The target is an acyl-CoA thioester hydrolase from Bacteroidales.

Target sequence: MNPLNIPDLSLFHHSTPIQIRFNDVDVLGHVNNTVYFCFYDTGKAHYMQAVEGRTIDWQHVDAVIANIDCAFMAPILFQEKIEVLTTCSAIHDKSFRLLQIIREADTKQIKSMCESVMVHFDPASGRPTPIDPGWREAVEKFEGRVIPSEKK

Starting minibinder sequence: MSINEELFIRITYLGPLTEKEKEFAKKQREEFAEKKIKKYFTKKIRVRIYFPDGDYLEVEVKND

Folding the sequences together gives this model.
């Protein structure tokens, strides 16, 4: 991911509103940068539930994060209304890429961008396994577009 | 059973940082990696942080 290239925001059809907690703010008056990853993880969870049309089965988790590429662009202040945007940018054989943005919901000011590689796996063996074509269909239906098999 | 041997996290700061802010970022990432290693089903987390001046630092946490 090139953090100087803002992605086309029309690609995003999912938003997760974030409640900032008092304990999220550090001594500089800003949301602690490690907390941004908690916001991204919350966004991932809600996105996946929306795409799949069901709640997560925590006993049978079949995707893990293998890579995170994150840019911090502006501080988040306690009083700001924050949302996480999530879209799927590519679906490979055994992995997929999620593209996410944290922004202020009213001004649309971008605070951070993140691209993650998620690996699909068999929970019993712990080995990567091919992504089900039905899952690709669900993502493409949710996004209203064909999802590339390779990152452009 | 762990399915990843390593999770690599690349972090890029796009605004200027003081030396205090750089040291704080390093400490935050060590703490983050220690807290997240079990949640992310991985044996090792490696975090590389790039600063606006082109310098970087790296931290590593292993799950023993």
């Amino acid at each position: 991911m090139n953090p100087l290239n803002i992605p086309d925001l029309s690609l995003f059809h999912h938003s997760t509103p974030i409640q900032i907690r008092f304990n999220d703010v550090d001594v500089l008056g800003h949301v602690n940068n490690t907390v941004y990853f908690c916001f991204y993880d919350t966004g991932k969870a809600h996105y996946m539930q929306a795409v799949e049309g069901r709640t997560i089965d925590w006993q049978h988790v079949d995707a893990v994060i293998a890579n995170i590429d994150c840019a911090f662009m502006a501080p988040i202040l306690f009083q700001e209304k924050i949302e996480v945007l999530t879209t799927c940018s590519a679906i490979h054989d055994k992995s997929f890429r999620l593209l996410q943005i944290i922004r202020e919901a009213d001004t649309k000011q971008i605070k951070s961008m993140c691209e993650s590689v998620m690996v699909h796996f068999d929970p019993a063996s712990g080995r990567p396994t091919p992504i089900d074509p039905g899952w690709r269909e669900a993502v493409e239906k949710f996004e209203g577009r064909v999802i590339p098999s390779e990152k452009k | 059973m762990s399915i990843n041997e390593e999770l690599f996290i690349r972090i890029t700061y796009l605004g200027p940082l003081t030396e205090k802010e750089k040291e704080f970022a390093k400490k935050q990432r060590e703490e983050f990696a220690e807290k997240k290693i079990k949640k992310y089903f991985t044996k090792k987390i490696r975090v590389r942080i790039y600063f606006p001046d082109g310098d970087y630092l790296e931290v590593e946490v292993k799950n023993d």

All structures and changes in binding described here are computed predictions; none has been measured.

The first variant is F8V+I11N, both in the binder's first strand. F8 hydrogen-bonds through its backbone to the target's N67 and I68, while I11 rests against the target's F37 and F72. What happens to predicted binding with F8V+I11N is that it drops sharply. No reliable bound structure emerges, and the starting design stays. A polar asparagine is probably a poor partner for those aromatic rings, though its effect cannot be separated from that of F8V.

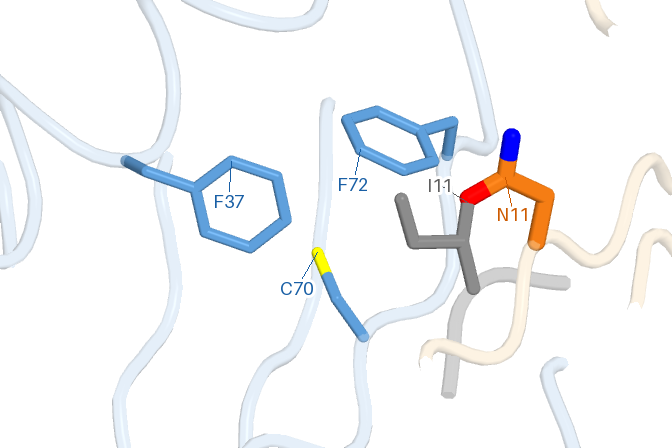
I11N is shown with target F37, C70 and F72, with the old side chain in gray, the new one in orange and target residues in blue. Only one of the repeated predictions is pictured each time, with dashes for its possible hydrogen bonds; only those that persist from model to model count as bonds in the text.

Y13W changes a tyrosine farther along the same strand, where it lies against the target's N33 and F72. After Y13W, the binder likely binds more loosely, so the tyrosine is retained. The modelled complex is too uncertain to assign contacts to the tryptophan. Aromatic character alone appears insufficient here, and the size or hydroxyl group of tyrosine may matter.

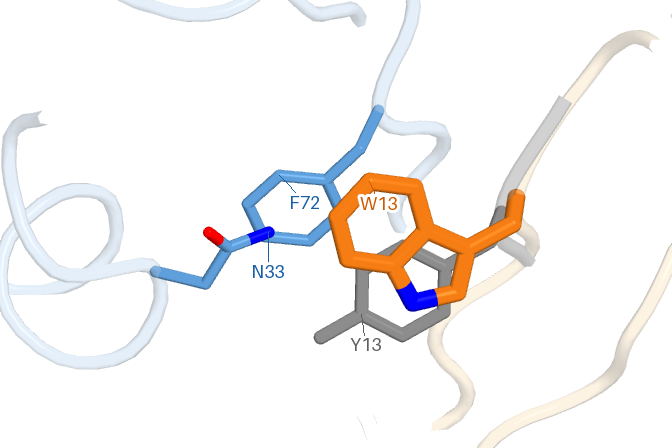
Y13W is shown beside target N33 and F72.

F8I replaces the phenylalanine whose backbone bonds to the target's N67 and I68. With F8I, predicted affinity for the target decreases, and the substitution is dropped. The variant has no dependable placement on the target. Isoleucine could in principle make the same backbone bonds, so the contacts do not explain the loss.

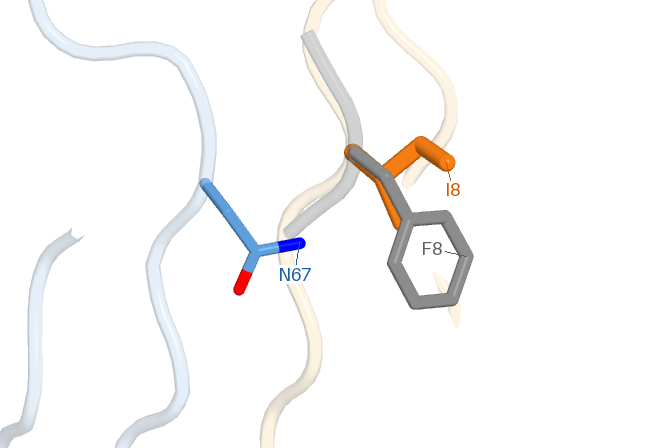
F8I is shown next to target N67.

L14I+Q28N alters the loop after the binder's first strand, along with its first helix. L14 touches the target's P3 and M73 and shares a backbone hydrogen bond with F72; the binder's Q28 hydrogen-bonds to target N32. The L14I+Q28N variant is predicted to be about as good a binder as the best design so far, and it is not adopted. I14 preserves the leucine's contacts, but N28 has no lasting partner and the binder's F24 loses its contact with target D26. Those lost interactions may be worth little, unless the isoleucine compensates for them.

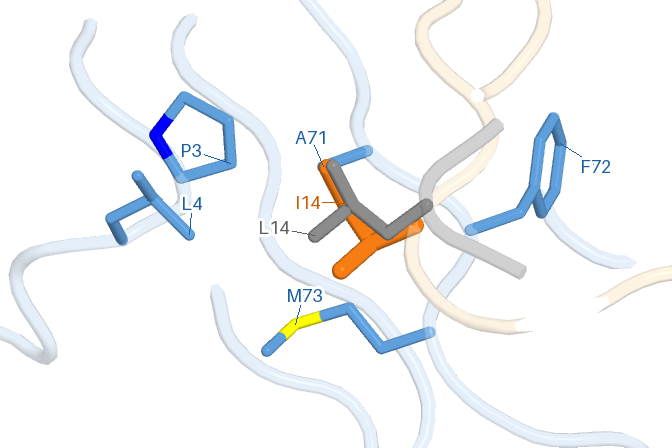
L14I is shown among target P3, L4, A71, F72 and M73.

R10M+L14W changes an arginine that lies against target D69 and pairs its backbone with target I68 and C70, together with the leucine beside target P3 and M73. In the prediction, R10M+L14W seems to hurt binding. The bound arrangement is unclear, and neither substitution is kept. Methionine gives up a positive charge near an aspartate, and tryptophan may crowd the loop; either could account for the decline.

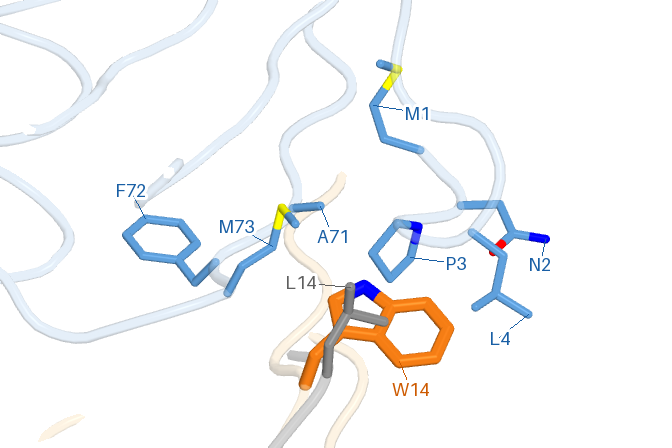
L14W is shown with target M1, N2, P3, L4, A71, F72 and M73.

Y40A shortens a helix residue that hydrogen-bonds to the target's D41 and leans on both D41 and I65. What happens to computed binding with Y40A is that it stays about level, so the starting design remains in place. The alanine makes no persistent contact with the target. This suggests that the tyrosine's ring and hydrogen bond add little overall, as can happen when water offers a polar group an equally good partner.

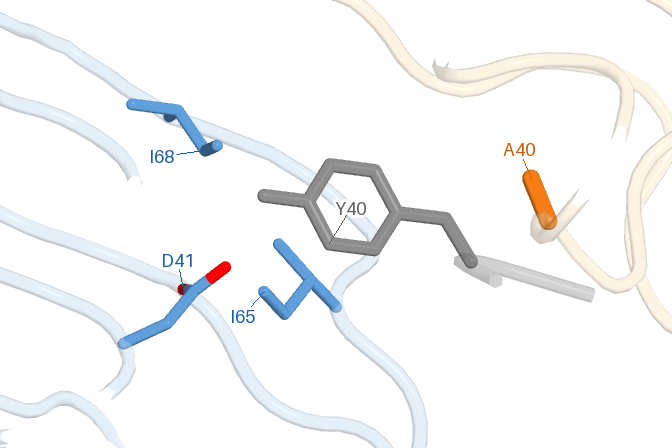
Y40A is shown with target D41, I65 and I68.

F41V changes the binder's next residue, a loop phenylalanine with no consistent target contact. After F41V, the binder likely binds much as before, and the substitution is not carried forward. Valine does not engage the target steadily either, which fits a position that contributes little in this design.

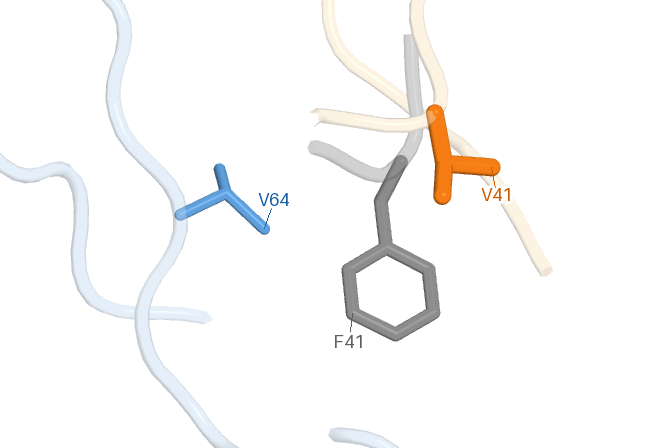
F41V is shown near target V64.

L7M+R10L returns to the binder's first strand. L7 nestles against target I65, A66 and N67, and R10 lies along target I68, D69 and C70. With L7M+R10L, affinity for the target is expected to decrease steeply. The variant cannot be placed with confidence and is set aside. A more flexible methionine may fit less snugly at position 7. R10L also removes the charge beside target D69, as R10M does, but neither variant tests that loss alone.

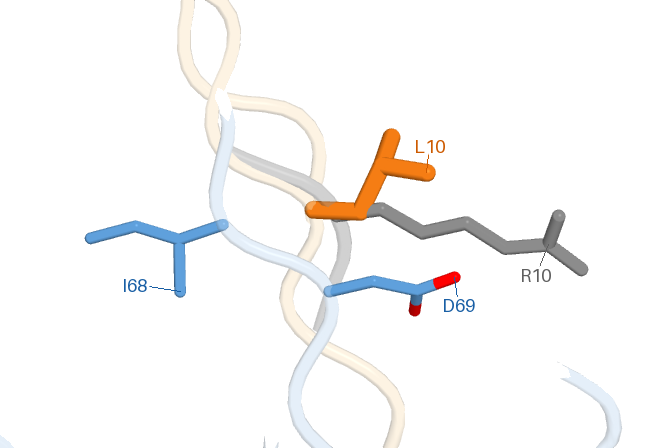
R10L is shown with target I68 and D69, with the variant laid onto the earlier design's pose.

L7D puts an aspartate in place of the leucine that meets target I65, A66 and N67. The L7D variant is predicted to be a far worse binder than the best design so far, and leucine stays. There is no trustworthy complex to inspect. The likely cost is that hydrophobic packing is lost while a carboxylate has to shed water, with no positive charge among those target residues to offset it.

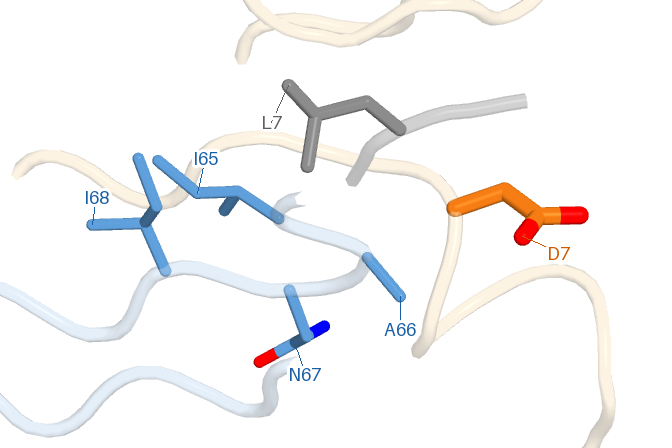
L7D is shown with target I65, A66, N67 and I68, with the variant overlaid on the earlier design's pose.

I9Y+F32L changes binder residues that both touch target F37. I9, on the strand, also meets target I68, while F32, on the helix, also meets target T34. As modelled, I9Y+F32L seems to hurt binding badly. No clear binding mode appears, and both substitutions are discarded. Tyrosine may be too bulky for the isoleucine's space, and leucine may cover target F37 less well than a ring does; their separate effects are unknown.

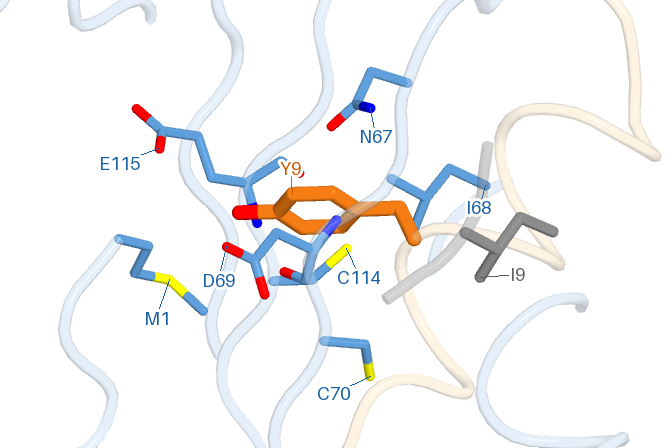
I9Y is shown with target M1, N67, I68, D69, C70, C114 and E115, with the variant laid onto the earlier design's pose.

F32R exchanges the helix phenylalanine that contacts target T34 and F37 for an arginine. What happens to predicted binding with F32R is that it falls a long way. The binder's position becomes uncertain, and F32 is retained. Because this substitution comes alone, it points directly to position 32, where a flexible, charged side chain is probably a poor replacement for a hydrophobic ring against target F37.

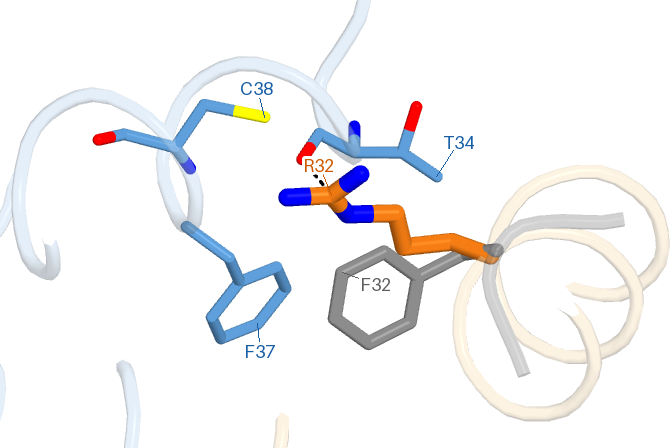
F32R is shown with target T34, F37 and C38.

I11M+Y40L replaces the isoleucine against target F37 and F72 and the tyrosine against target D41 and I65. After I11M+Y40L, the binder is expected to bind more loosely, so the starting design stands. New contacts cannot be read reliably. Since Y40A is tolerated, suspicion falls on I11M, which trades a branched side chain suited to strands for a more flexible one. Leucine at position 40 could still have a cost of its own.

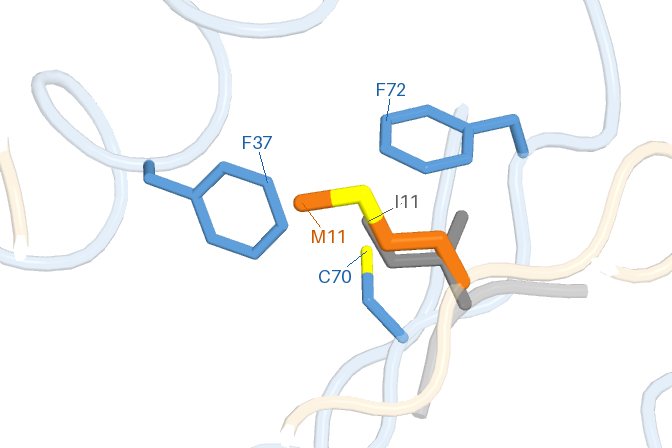
I11M is shown with target F37, C70 and F72.

Y13K+F24L changes the binder's aromatic residues at position 13, which touches target N33 and F72, and position 24, which touches target D26. With Y13K+F24L, computed affinity for the target decreases greatly. The prediction does not settle on a complex, and the pair is dropped. Lysine is the more plausible cause, since it offers target F72 no ring, and the F24 contact disappears in L14I+Q28N without evident cost. F24 might, however, also support the binder's fold.

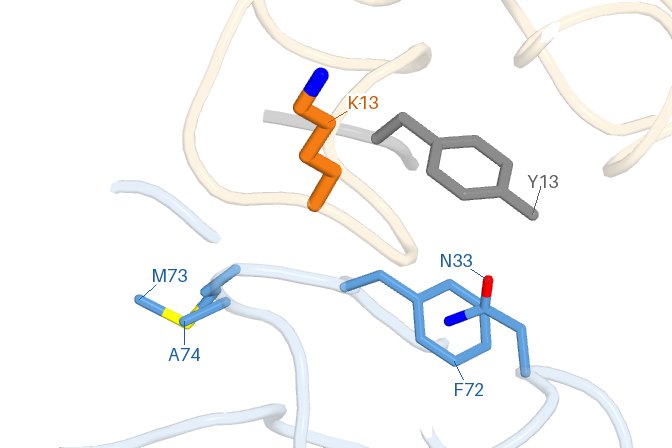
Y13K is shown with target N33, F72, M73 and A74, with the variant superimposed on the earlier design's pose.

F8Y adds a hydroxyl group to the residue whose backbone bonds to target N67 and I68. The F8Y variant is predicted to be a worse binder than the best design so far and is not kept. Its bound geometry is unresolved. As with F8I, the side chain seems to matter in a way that the backbone contacts do not reveal.

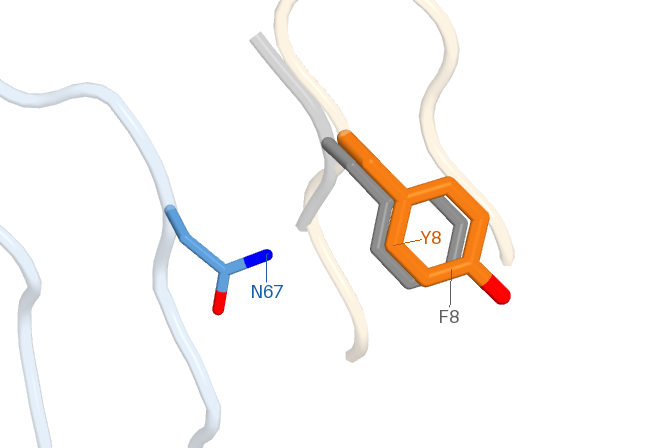
F8Y is shown next to target N67.

R29W replaces an arginine in the binder's first helix that has no sustained contact with the target. In the prediction, R29W seems to help binding greatly, and this variant becomes the best design so far. W29 packs against the target's N33, T34, F37 and F72. Elsewhere, the binder's M1 reaches target G126, and its Y40 loses the hydrogen bond to target D41. The gain probably comes from the broad indole ring covering an aromatic patch already bordered by the binder's I11, Y13 and F32, joining the strand and helix contacts into one surface.

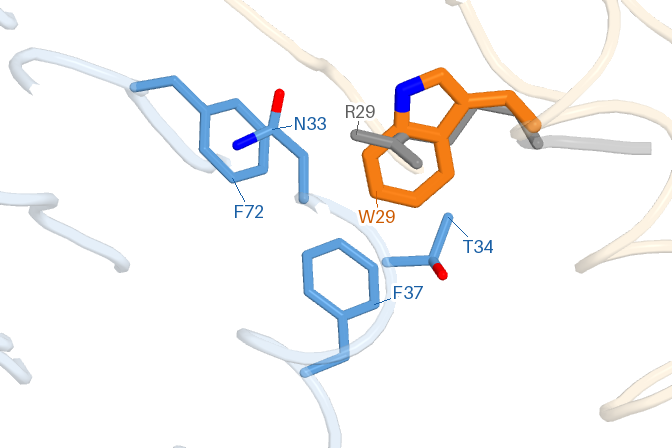
R29W is shown with target N33, T34, F37 and F72.

Y13V is made on the R29W design, in which Y13 hydrogen-bonds to target N33 and rests on target F72. What happens to modelled binding with Y13V is that it goes down, so tyrosine stays. Valine only grazes target F72 and makes no bond to N33, and the contact between binder M1 and target G126 disappears. Valine is probably too short. Taken with the tryptophan and lysine variants, this suggests that tyrosine's particular reach, ring and hydroxyl suit the site.

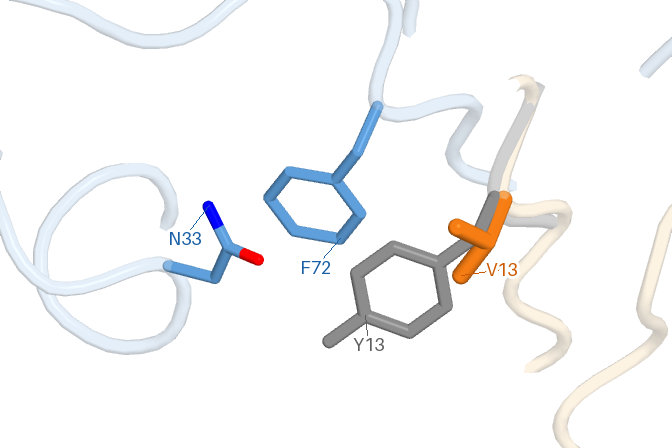
Y13V is shown beside target N33 and F72.

R10G+I11M changes neighbors in the binder's strand. R10 pairs with the backbone of target I68 and C70 and touches D69, while the binder's I11 meets target F37 and F72. After R10G+I11M, the binder likely binds much more loosely. No convincing complex is predicted, and the R29W design is kept. Glycine removes the side chain beside target D69 and may loosen the strand. Every variant that replaces R10 or I11 fares worse in the predictions, although none isolates either position.

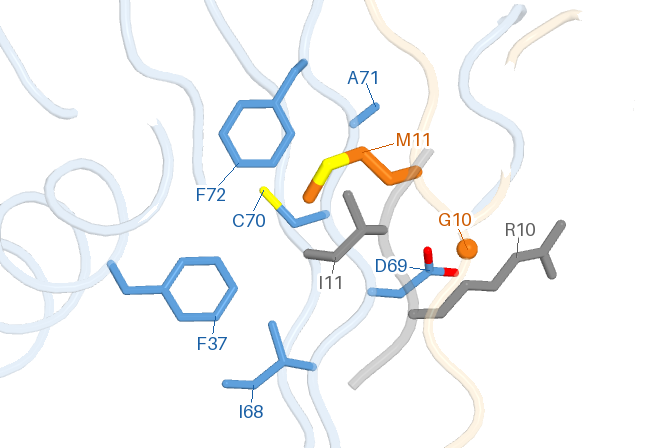
R10G+I11M is shown with target F37, I68, D69, C70, A71 and F72, with the variant laid onto the earlier design's pose.

L7W+W29R enlarges the leucine that contacts target I65 and A66 and restores arginine in place of the tryptophan on target N33, T34, F37 and F72. With L7W+W29R, predicted affinity for the target decreases sharply. The binder has no well-defined placement, and neither substitution is adopted. Undoing R29W could explain the loss by itself, so this variant says little about whether tryptophan fits at position 7.

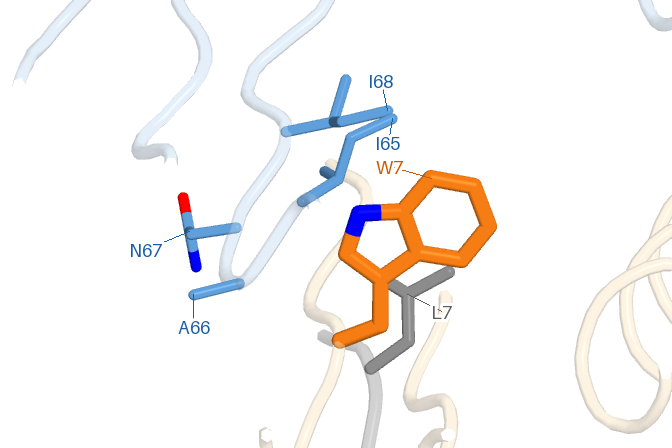
L7W is shown with target I65, A66, N67 and I68.

F8L+L14A puts smaller side chains at both positions in the R29W design. There, F8 shares a backbone hydrogen bond with target I68, while L14 touches target P3 and M73 and bonds to the backbone of target F72. The F8L+L14A variant is predicted to be a far better binder than the best design so far, and both substitutions are kept. L8 and A14 preserve the contacts of the residues they replace. Elsewhere, the binder's N4 gains a hydrogen bond to the backbone of target I65, and its Y40 bonds to target D41 again and packs against I65. The binder's M1 leaves target G126, and its Y13 loses the bond to target N33. Smaller side chains may let the strand settle differently, but the local contacts do not explain the gain, and neither substitution can be credited alone.

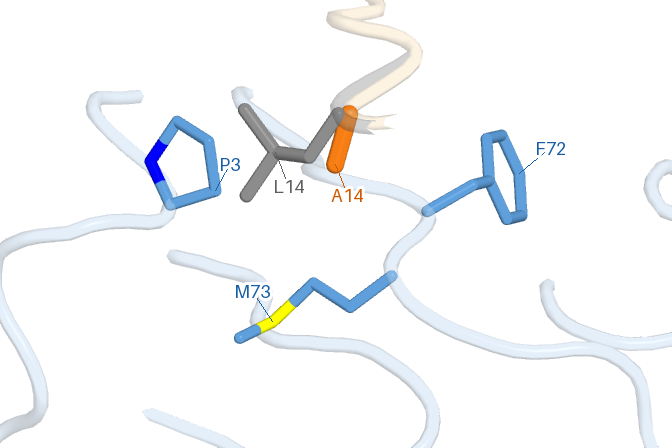
L14A is shown with target P3, F72 and M73.

The best design overall carries F8L+L14A+R29W. It is predicted to bind far better than the starting design, and its interface is modelled with confidence.

Final sequence: MSINEELLIRITYAGPLTEKEKEFAKKQWEEFAEKKIKKYFTKKIRVRIYFPDGDYLEVEVKND

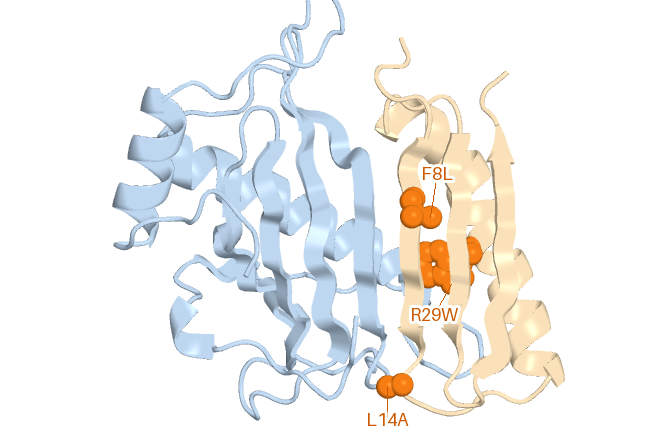
The whole final complex is shown with the target in pale blue, the binder in pale orange and the side chains changed by F8L+L14A+R29W as orange spheres.

For this target, the predictions favor a binder strand that pairs with the backbone of target I68, C70 and F72, here through binder positions 8, 10 and 12 and loop position 14. They also favor hydrophobic cover over target F37 and F72. The clearest evidence is for tryptophan at binder position 29, with phenylalanine at 32 and tyrosine at 13, and for leucine at 7 against target I65 and A66. The binder's I9, R10 and I11 look worth keeping, and L8 with A14 is favored as a pair, though all of these rest on combined substitutions. Binder positions 40 and 41, and perhaps 28, appear more forgiving, at least in the starting design.

The predictions argue against aspartate at binder position 7, arginine at 32, tryptophan or valine at 13, and isoleucine or tyrosine at 8. Less directly, they disfavor glycine at 10 and a polar side chain at 11. Overall, they favor an intact strand pairing flanked by well-fitted hydrophobic side chains, with charge kept away from the target's aromatic patch.